The starting design is a 70-residue minibinder, three helices preceded by a short strand, set against the endoribonuclease YbeY from Burkholderiaceae.

Target sequence: MNKLPSIELQYASAALKNKVMSIASEKEIGQWAKKCFTNFGRITVRFINKAEAHDLNLFFRGFDKPSNVLTFPYHSKDEAIDADIVLCMPIVCLEAKVQGKSVKDHLAHLLIHGCLHAQGHDHMSKTQTKKMEALEIKLLASIGIGNPY

Starting binder sequence: MPSDDSFSLRDSVRELYRELHGVESLDAEDERRVEAAYEEAKELLRSLIRSGRRQAYEPVFELIISLARQ

Predicted complex (target, then binder):
């Protein structure tokens, strides 16, 4: 069995926790994240509202809008996994509705997207974008979710 | 195109160090100083993210600048 990171889930409020648990169990969410890694370590996934997401995106990224997911990797390529991933649940829900996807499928996709960033994947070029999307499609398929692209 | 949706503190400290010291490349001592500054800033950033204390983010930038000047 490959080494896997421990996954900690955090919720900015009780309402966010209730919302997320209505979509997926903590066990399911943890397993989605673990599928992205082949090394041990620690990942914290924090579910937040738009105001917190906006402040993080503005301060750390310079964009005056909330992001759907934002990743803070702390480890180098060959170190044990260490990262924080923040997910803005109102944006996840809105995007799922607009795109005609279930919220569960979209949440899983964005979490996997954030986990790939935690490993140093990027989409700054067309080649990097296609490579990252291919990995996302493969990982989503492994949990029974169709190609989101 | 998806926007860049990650923030690497280590890369940010390294880049700020280069800018403050006016260098394009870092020798082994520079990398050691960058790593020490990064490790200190990392604990502050992790604490702020995990606590959700949104109005306290400015001190992270000030700490990064202070540590990178060493």
């Amino acid at each position: 069995m490959n080494k896997l990171p421990s996954i900690e889930l955090q919720y900015a409020s009780a309402a966010l926790k209730n919302k997320v648990m209505s979509i997926a169990s903590e066990k399911e969410i943890g397993q989605w994240a673990k599928k992205c890694f082949t090394n041990f370590g620690r990942i914290t996934v924090r579910f937040i509202n738009k105001a917190e997401a906006h402040d993080l995106n503005l301060f750390f990224r310079g964009f005056d809008k909330p992001s759907n997911v934002l990743t803070f990797p702390y480890h180098s390529k060959d170190e044990a996994i260490d990262a924080d991933i923040v997910l803005c649940m109102p944006i996840v829900c809105l995007e799922a509705k607009v795109q005609g996807k279930s919220v569960k499928d979209h949440l899983a996709h964005l979490l996997i997207h954030g986990c790939l960033h935690a490993q140093g994947h990027d989409h700054m070029s067309k080649t990097q974008t296609k490579k990252m999307e291919a990995l996302e499609i493969k990982l989503l398929a492994s949990i029974g979710i169709g190609n989101p692209y | 195109m998806p926007s860049d949706d990650s923030f690497s503190l280590r890369d940010s400290v390294r880049e700020l160090y280069r800018e403050l010291h006016g260098v394009e490349s870092l020798d082994a001592e520079d990398e050691r100083r960058v790593e020490a500054a990064y490790e200190e800033a990392k604990e502050l950033l992790r604490s702020l993210i995990r606590s959700g204390r949104r109005q306290a983010y400015e001190p992270v930038f000030e700490l990064i600048i202070s540590l990178a000047r060493q």

Every structure and outcome here comes from computation, and none has been checked by experiment.

The binder's strand pairs with the target's Thr71 through the backbone of Asp5 and Phe7, whose ring rests against the target's Phe60 and Phe72. The binder's second helix runs past the target's Tyr74, Asp82 and Asp84. From the third, Arg54 and Tyr57 reach a target helix carrying Asp55, Leu56, Phe59 and Phe60. All mutations are in the binder, and each variant is made from the best design so far.

## Positions 7 and 9

Would a variant with Phe7 to Ser and Leu9 to Tyr outbind the starting design? Probably not; it is predicted to fall short.

Ser7 gives up the ring's contacts with the target's Phe60 and Phe72 and hydrogen-bonds to its Arg61. Tyr9 takes over those aromatic partners, but the binder shifts, and positions 5 and 7 lose their backbone bonds to the target's Thr71. A replacement ring apparently cannot make up for the lost strand pairing.

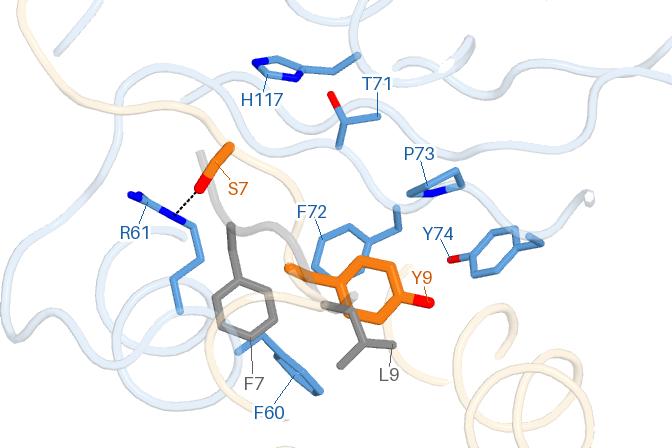
Phe7 to Ser and Leu9 to Tyr near the target's Phe60, Thr71 and Phe72, with the old binder laid onto the new pose (old side chains gray, new ones orange, target residues blue). Only one of the repeated predictions is pictured each time, with dashes for its possible hydrogen bonds; the description keeps to bonds found in a majority of the models.

## Position 58

Is Glu58 to Arg harmful or helpful to the complex? Neither; the prediction is roughly neutral.

Both side chains only graze the target's Phe59, which probably explains why reversing the charge matters so little. Glu58 stays for now.

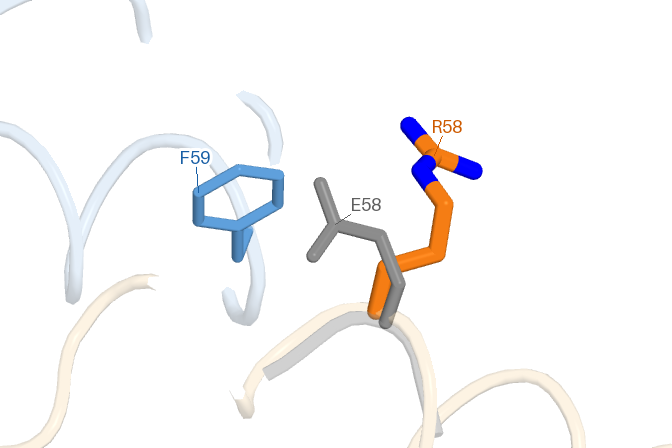
Glu58 to Arg beside the target's Phe59.

## Position 2

If the binder carried Pro2 to Ser, would it bind more strongly? No, predicted binding stays about the same.

Neither residue makes lasting contact with the target from this loop, so there is little to gain or lose. Pro2 remains.

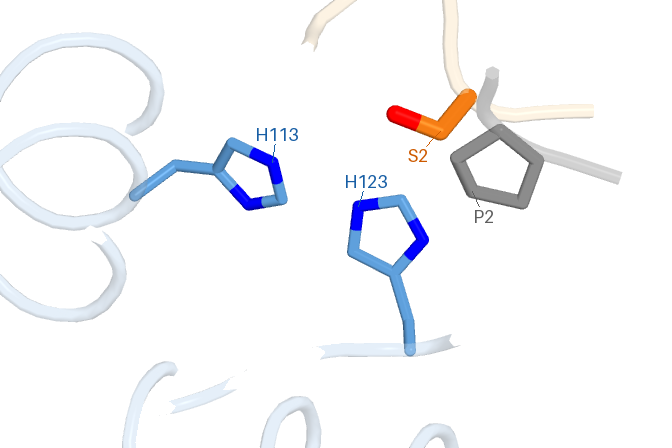
Pro2 to Ser, shown with the target's His113 and His123.

## Positions 46, 49 and 57

Tighter or looser after Arg46 to Lys, Ile49 to Tyr and Tyr57 to Ser? Far looser, by prediction, with no reliable placement of the binder.

The binder's Arg46 had formed a salt bridge with the target's Asp82, Ile49 had touched its Phe72, and Tyr57 had covered part of its helix. Lysine keeps the charge, but tyrosine may crowd position 49 while serine leaves a gap at 57. Their separate effects are unknown.

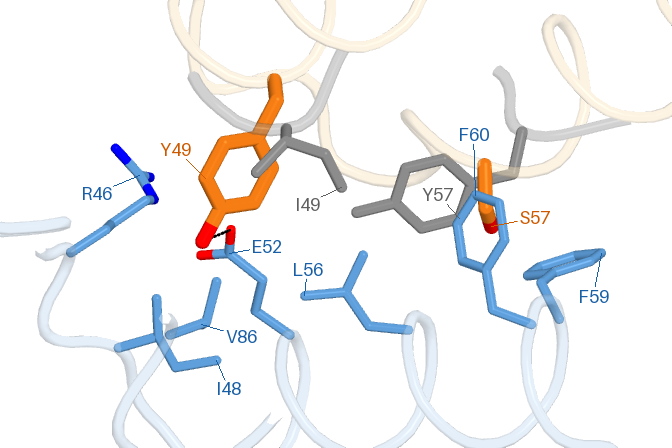
Ile49 to Tyr and Tyr57 to Ser near the target's Leu56, Phe59, Phe60 and Val86.

## Positions 7 and 45

Would Phe7 to Asn with Leu45 to Val beat the best design so far? Probably not; it is predicted to fall far short.

No convincing complex emerges. Both original residues touch the target's Phe60, so making one polar and the other shorter plausibly strips the cover from that greasy ring.

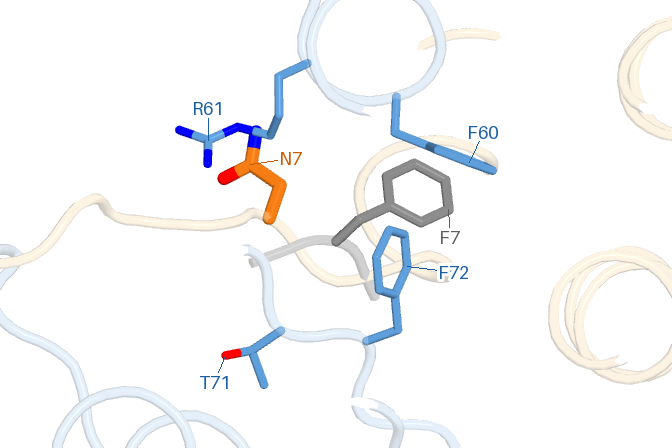
Phe7 to Asn near the target's Phe60, Thr71 and Phe72.

## Positions 7, 57 and 58

Do Phe7 to Leu, Tyr57 to Ile and Glu58 to Val harm or help? They are predicted to do great harm, leaving the binder's placement uncertain.

All the replacements are hydrophobic, yet the rings that met the target's Phe59, Phe60 and Phe72 are gone. Shape may matter as much as greasiness, although no single mutation can be blamed.

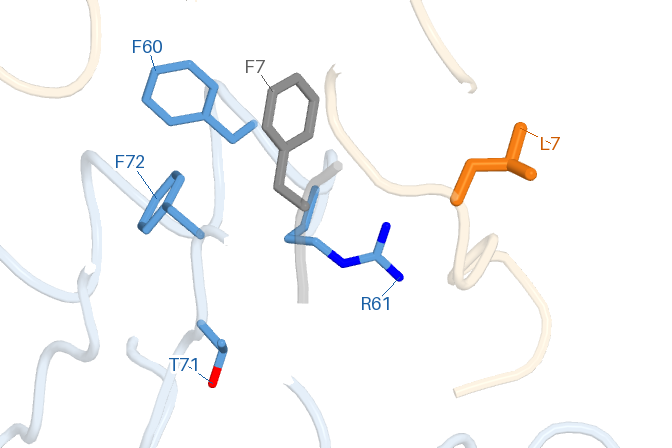
Phe7 to Leu near the target's Phe60 and Phe72, with the variant laid onto the earlier design's pose.

## Positions 6, 50 and 58

With Ser6 to Val, Arg50 to Gln and Glu58 to Pro, would binding get stronger? Yes, it is predicted to, and all three carry forward.

Val6 nestles against the target's Pro73 and His117. Gln50 trades a salt bridge with the target's Asp84 for a hydrogen bond, keeps the bond to its Thr44, and removes a positive charge from beside its Arg42. Pro58 settles against the target's Phe59, which glutamate only brushed. Better packing and less repulsion could both contribute, but the credit belongs to the set.

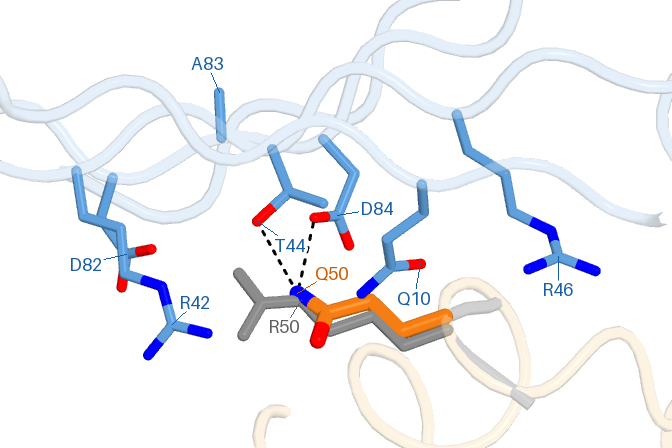
Arg50 to Gln among the target's Gln10, Arg42, Thr44 and Asp84.

## Position 57

Does Tyr57 to Glu make binding tighter or looser? Looser, according to the prediction.

Tyrosine lies across the target's Asp55, Leu56, Phe59 and Phe60, whereas glutamate holds no lasting contact. A negative charge seems a poor match for a greasy surface edged by an aspartate. Tyr57 stays.

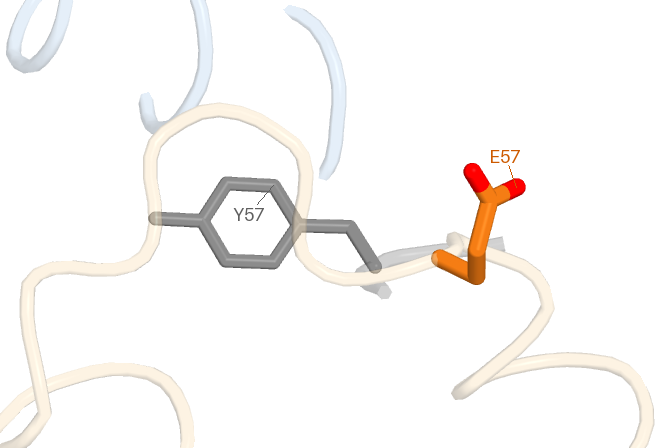
Tyr57 to Glu, with the old binder laid onto the new pose and no target residue close enough to draw.

## Position 5

If Asp5 to Gly were built, would it outbind the best design so far? Most likely; it is predicted to bind better and is kept.

By now Asp5 holds the target only through its backbone, at Thr71. Glycine preserves that bond and extends the pairing to the target's Val69. Dropping the side chain probably lets the strands draw closer.

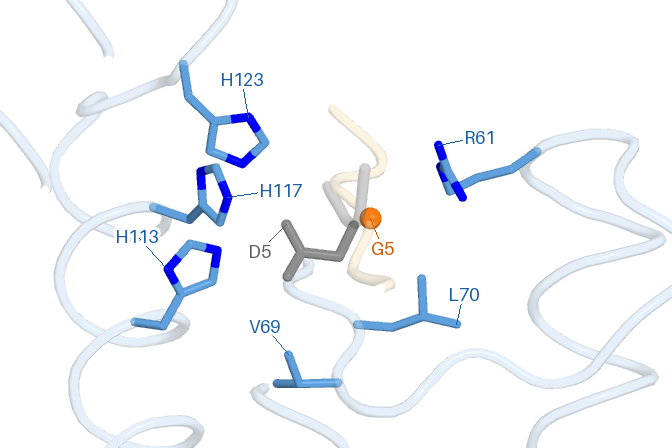
Asp5 to Gly near the target's Val69, Leu70, His113 and His117.

## Position 48

Is Leu48 to Phe harmful or helpful? Harmful, in the computed complex, so leucine stays.

Leucine touches the target's Phe60, and phenylalanine reaches its Phe59 as well. The contacts do not explain the loss, though the larger ring may fit awkwardly.

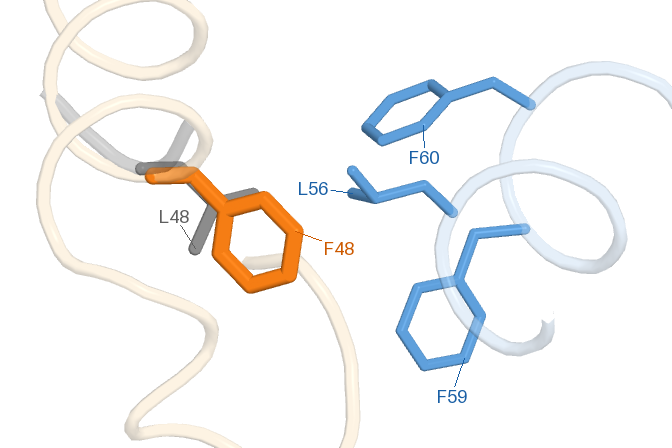
Leu48 to Phe beside the target's Leu56, Phe59 and Phe60.

## Position 3

Would Ser3 to Gly strengthen binding? Yes, the prediction is stronger, and Gly3 carries forward.

Either residue pairs its backbone with the target's Asn68. With glycine, the binder's Pro2 also bonds to that asparagine, and Tyr57 picks up contact with the target's Phe60. Added flexibility may help the tail lie along the target.

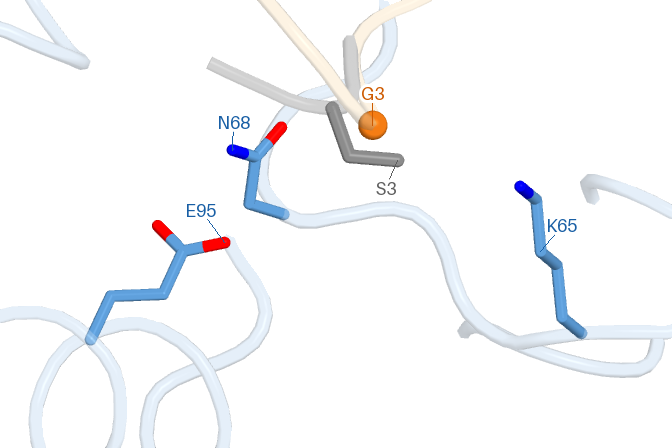
Ser3 to Gly near the target's Lys65, Asn68 and Glu95.

## Position 57 again

Tighter or looser with Tyr57 to Phe? Predicted binding is looser, so tyrosine remains.

The ring still meets the target's Leu56, Phe59 and Phe60 but loses its Asp55, and the binder's Arg54 slips off the target's Ala51. Taken with the glutamate result, this suggests the site wants both a ring for its greasy part and a hydroxyl for its polar edge.

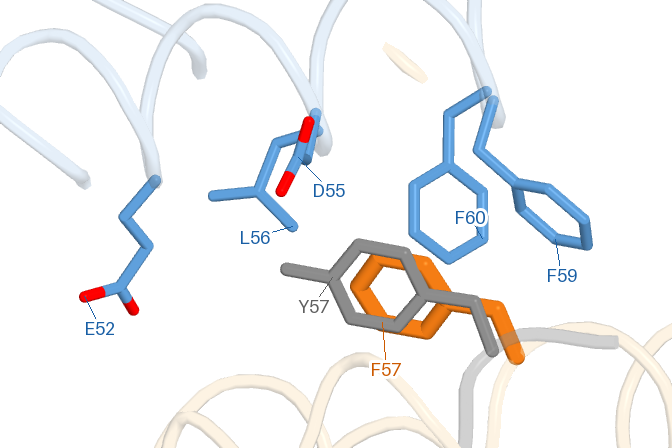
Tyr57 to Phe near the target's Asp55, Leu56, Phe59 and Phe60.

## Positions 38 and 61

Would a binder with Tyr38 to Phe and Phe61 to Leu beat the best design so far? Most likely, yes; the prediction improves and both are kept.

Phe38 loses a hydrogen bond to the backbone of the target's Tyr74 but stays against that residue, and the binder's Arg10 now bonds to the same backbone. Leu61 fits against the target's Phe59 and Phe60, which Phe61 was only skimming. The binder's Lys42 also gains a salt bridge with the target's Asp82. Either mutation could be driving the gain.

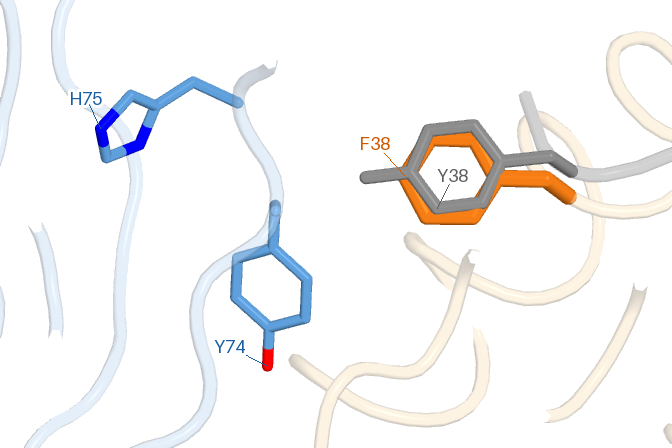
Tyr38 to Phe beside the target's Tyr74 and His75.

## Position 61

Does Leu61 to Val harm or help? Neither; it is modelled as about even, and Leu61 stays.

The shorter valine lets go of the target's Phe59 but still reaches its Phe60, which appears to be enough.

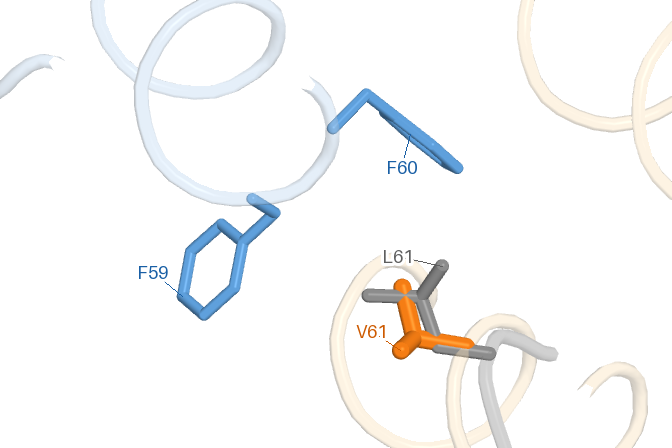
Leu61 to Val beside the target's Phe59 and Phe60.

## Positions 4, 49 and 54

Would Asp4 to Leu, Ile49 to Glu and Arg54 to Gln make binding stronger? No, it is predicted to weaken sharply, with no dependable binding position.

In the best design so far, Asp4 hydrogen-bonds to the target's His113, His117 and His123, which leucine's side chain cannot do. Glu49 puts a charge where isoleucine met the target's Phe72, and Gln54 cannot form the salt bridge to its Asp55. Any of these mismatches could be responsible.

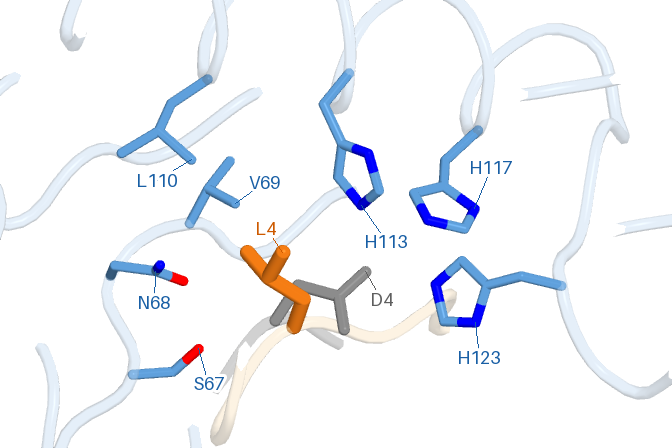
Asp4 to Leu near the target's Asn68, His113, His117 and His123.

## Positions 46 and 50

Tighter or looser after Arg46 to Phe and Gln50 to Ser? Much looser, the prediction says, and neither is kept.

Phe46 forfeits the salt bridge to the target's Asp82 and the contact with its Tyr74, making only glancing contact with its Thr44 and Asp84. Ser50 still bonds to the target's Gln10 but no longer to Thr44 or Asp84. This polar face seems to need long side chains that can hydrogen-bond.

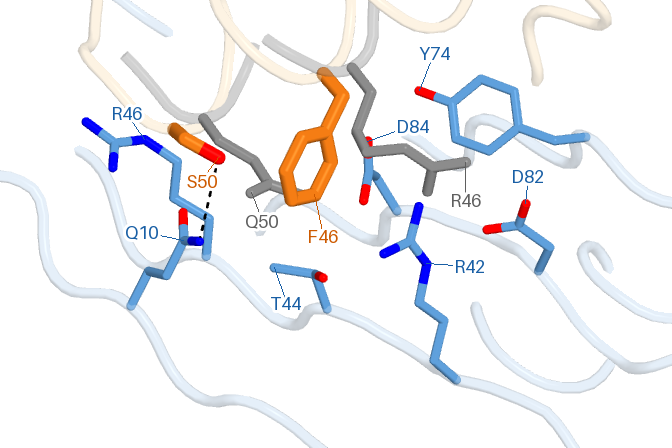
Arg46 to Phe and Gln50 to Ser near the target's Gln10, Thr44, Tyr74, Asp82 and Asp84.

## What this target wants

The best design overall carries Ser3 to Gly, Asp5 to Gly, Ser6 to Val, Tyr38 to Phe, Arg50 to Gln, Glu58 to Pro and Phe61 to Leu. It is predicted to bind far better than the start, with a confidently modelled interface.

Final binder sequence: MPGDGVFSLRDSVRELYRELHGVESLDAEDERRVEAAFEEAKELLRSLIQSGRRQAYPPVLELIISLARQ

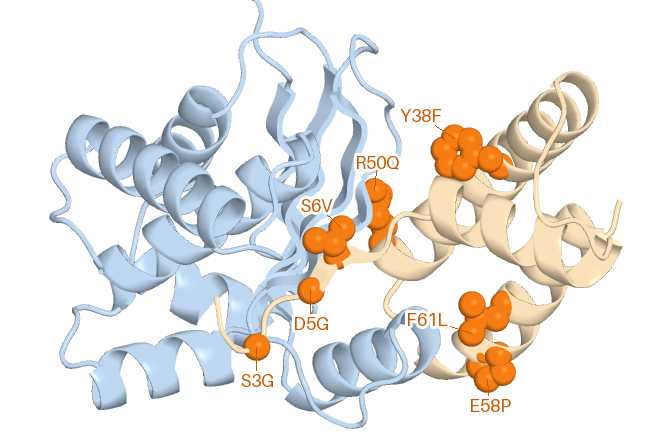
The whole final complex, with the target pale blue, the binder pale orange and side chains that differ from the start as orange spheres.

The predictions favor a binder whose opening stretch lies closely along the target's Asn68, Val69 and Thr71. Glycine at binder positions 3 and 5 improves that pairing, while Asp4 meets the target's histidines.

They also favor well-fitted hydrophobic cover for the target's Phe59, Phe60 and Phe72, supplied by Phe7, Leu45, Leu48, Ile49, Tyr57 and leucine or valine at 61. Tyr57 appears to need its hydroxyl as well as its ring. Phe7 is supported less directly, since it is only ever replaced alongside other residues, though every such variant does worse.

Around that core, the favored design sets Phe38 against the target's Tyr74, Lys42 and Arg46 against its Asp82, and Arg54 against its Asp55, with neutral Gln50 bonding to its Gln10, Thr44 and Asp84. These choices rest on contacts and combined mutations rather than isolated tests.

The predictions argue against disturbing the strand pairing, putting negative charge on the aromatic patch, enlarging Leu48 to a ring, or swapping the long polar pair at 46 and 50 for greasy or short side chains.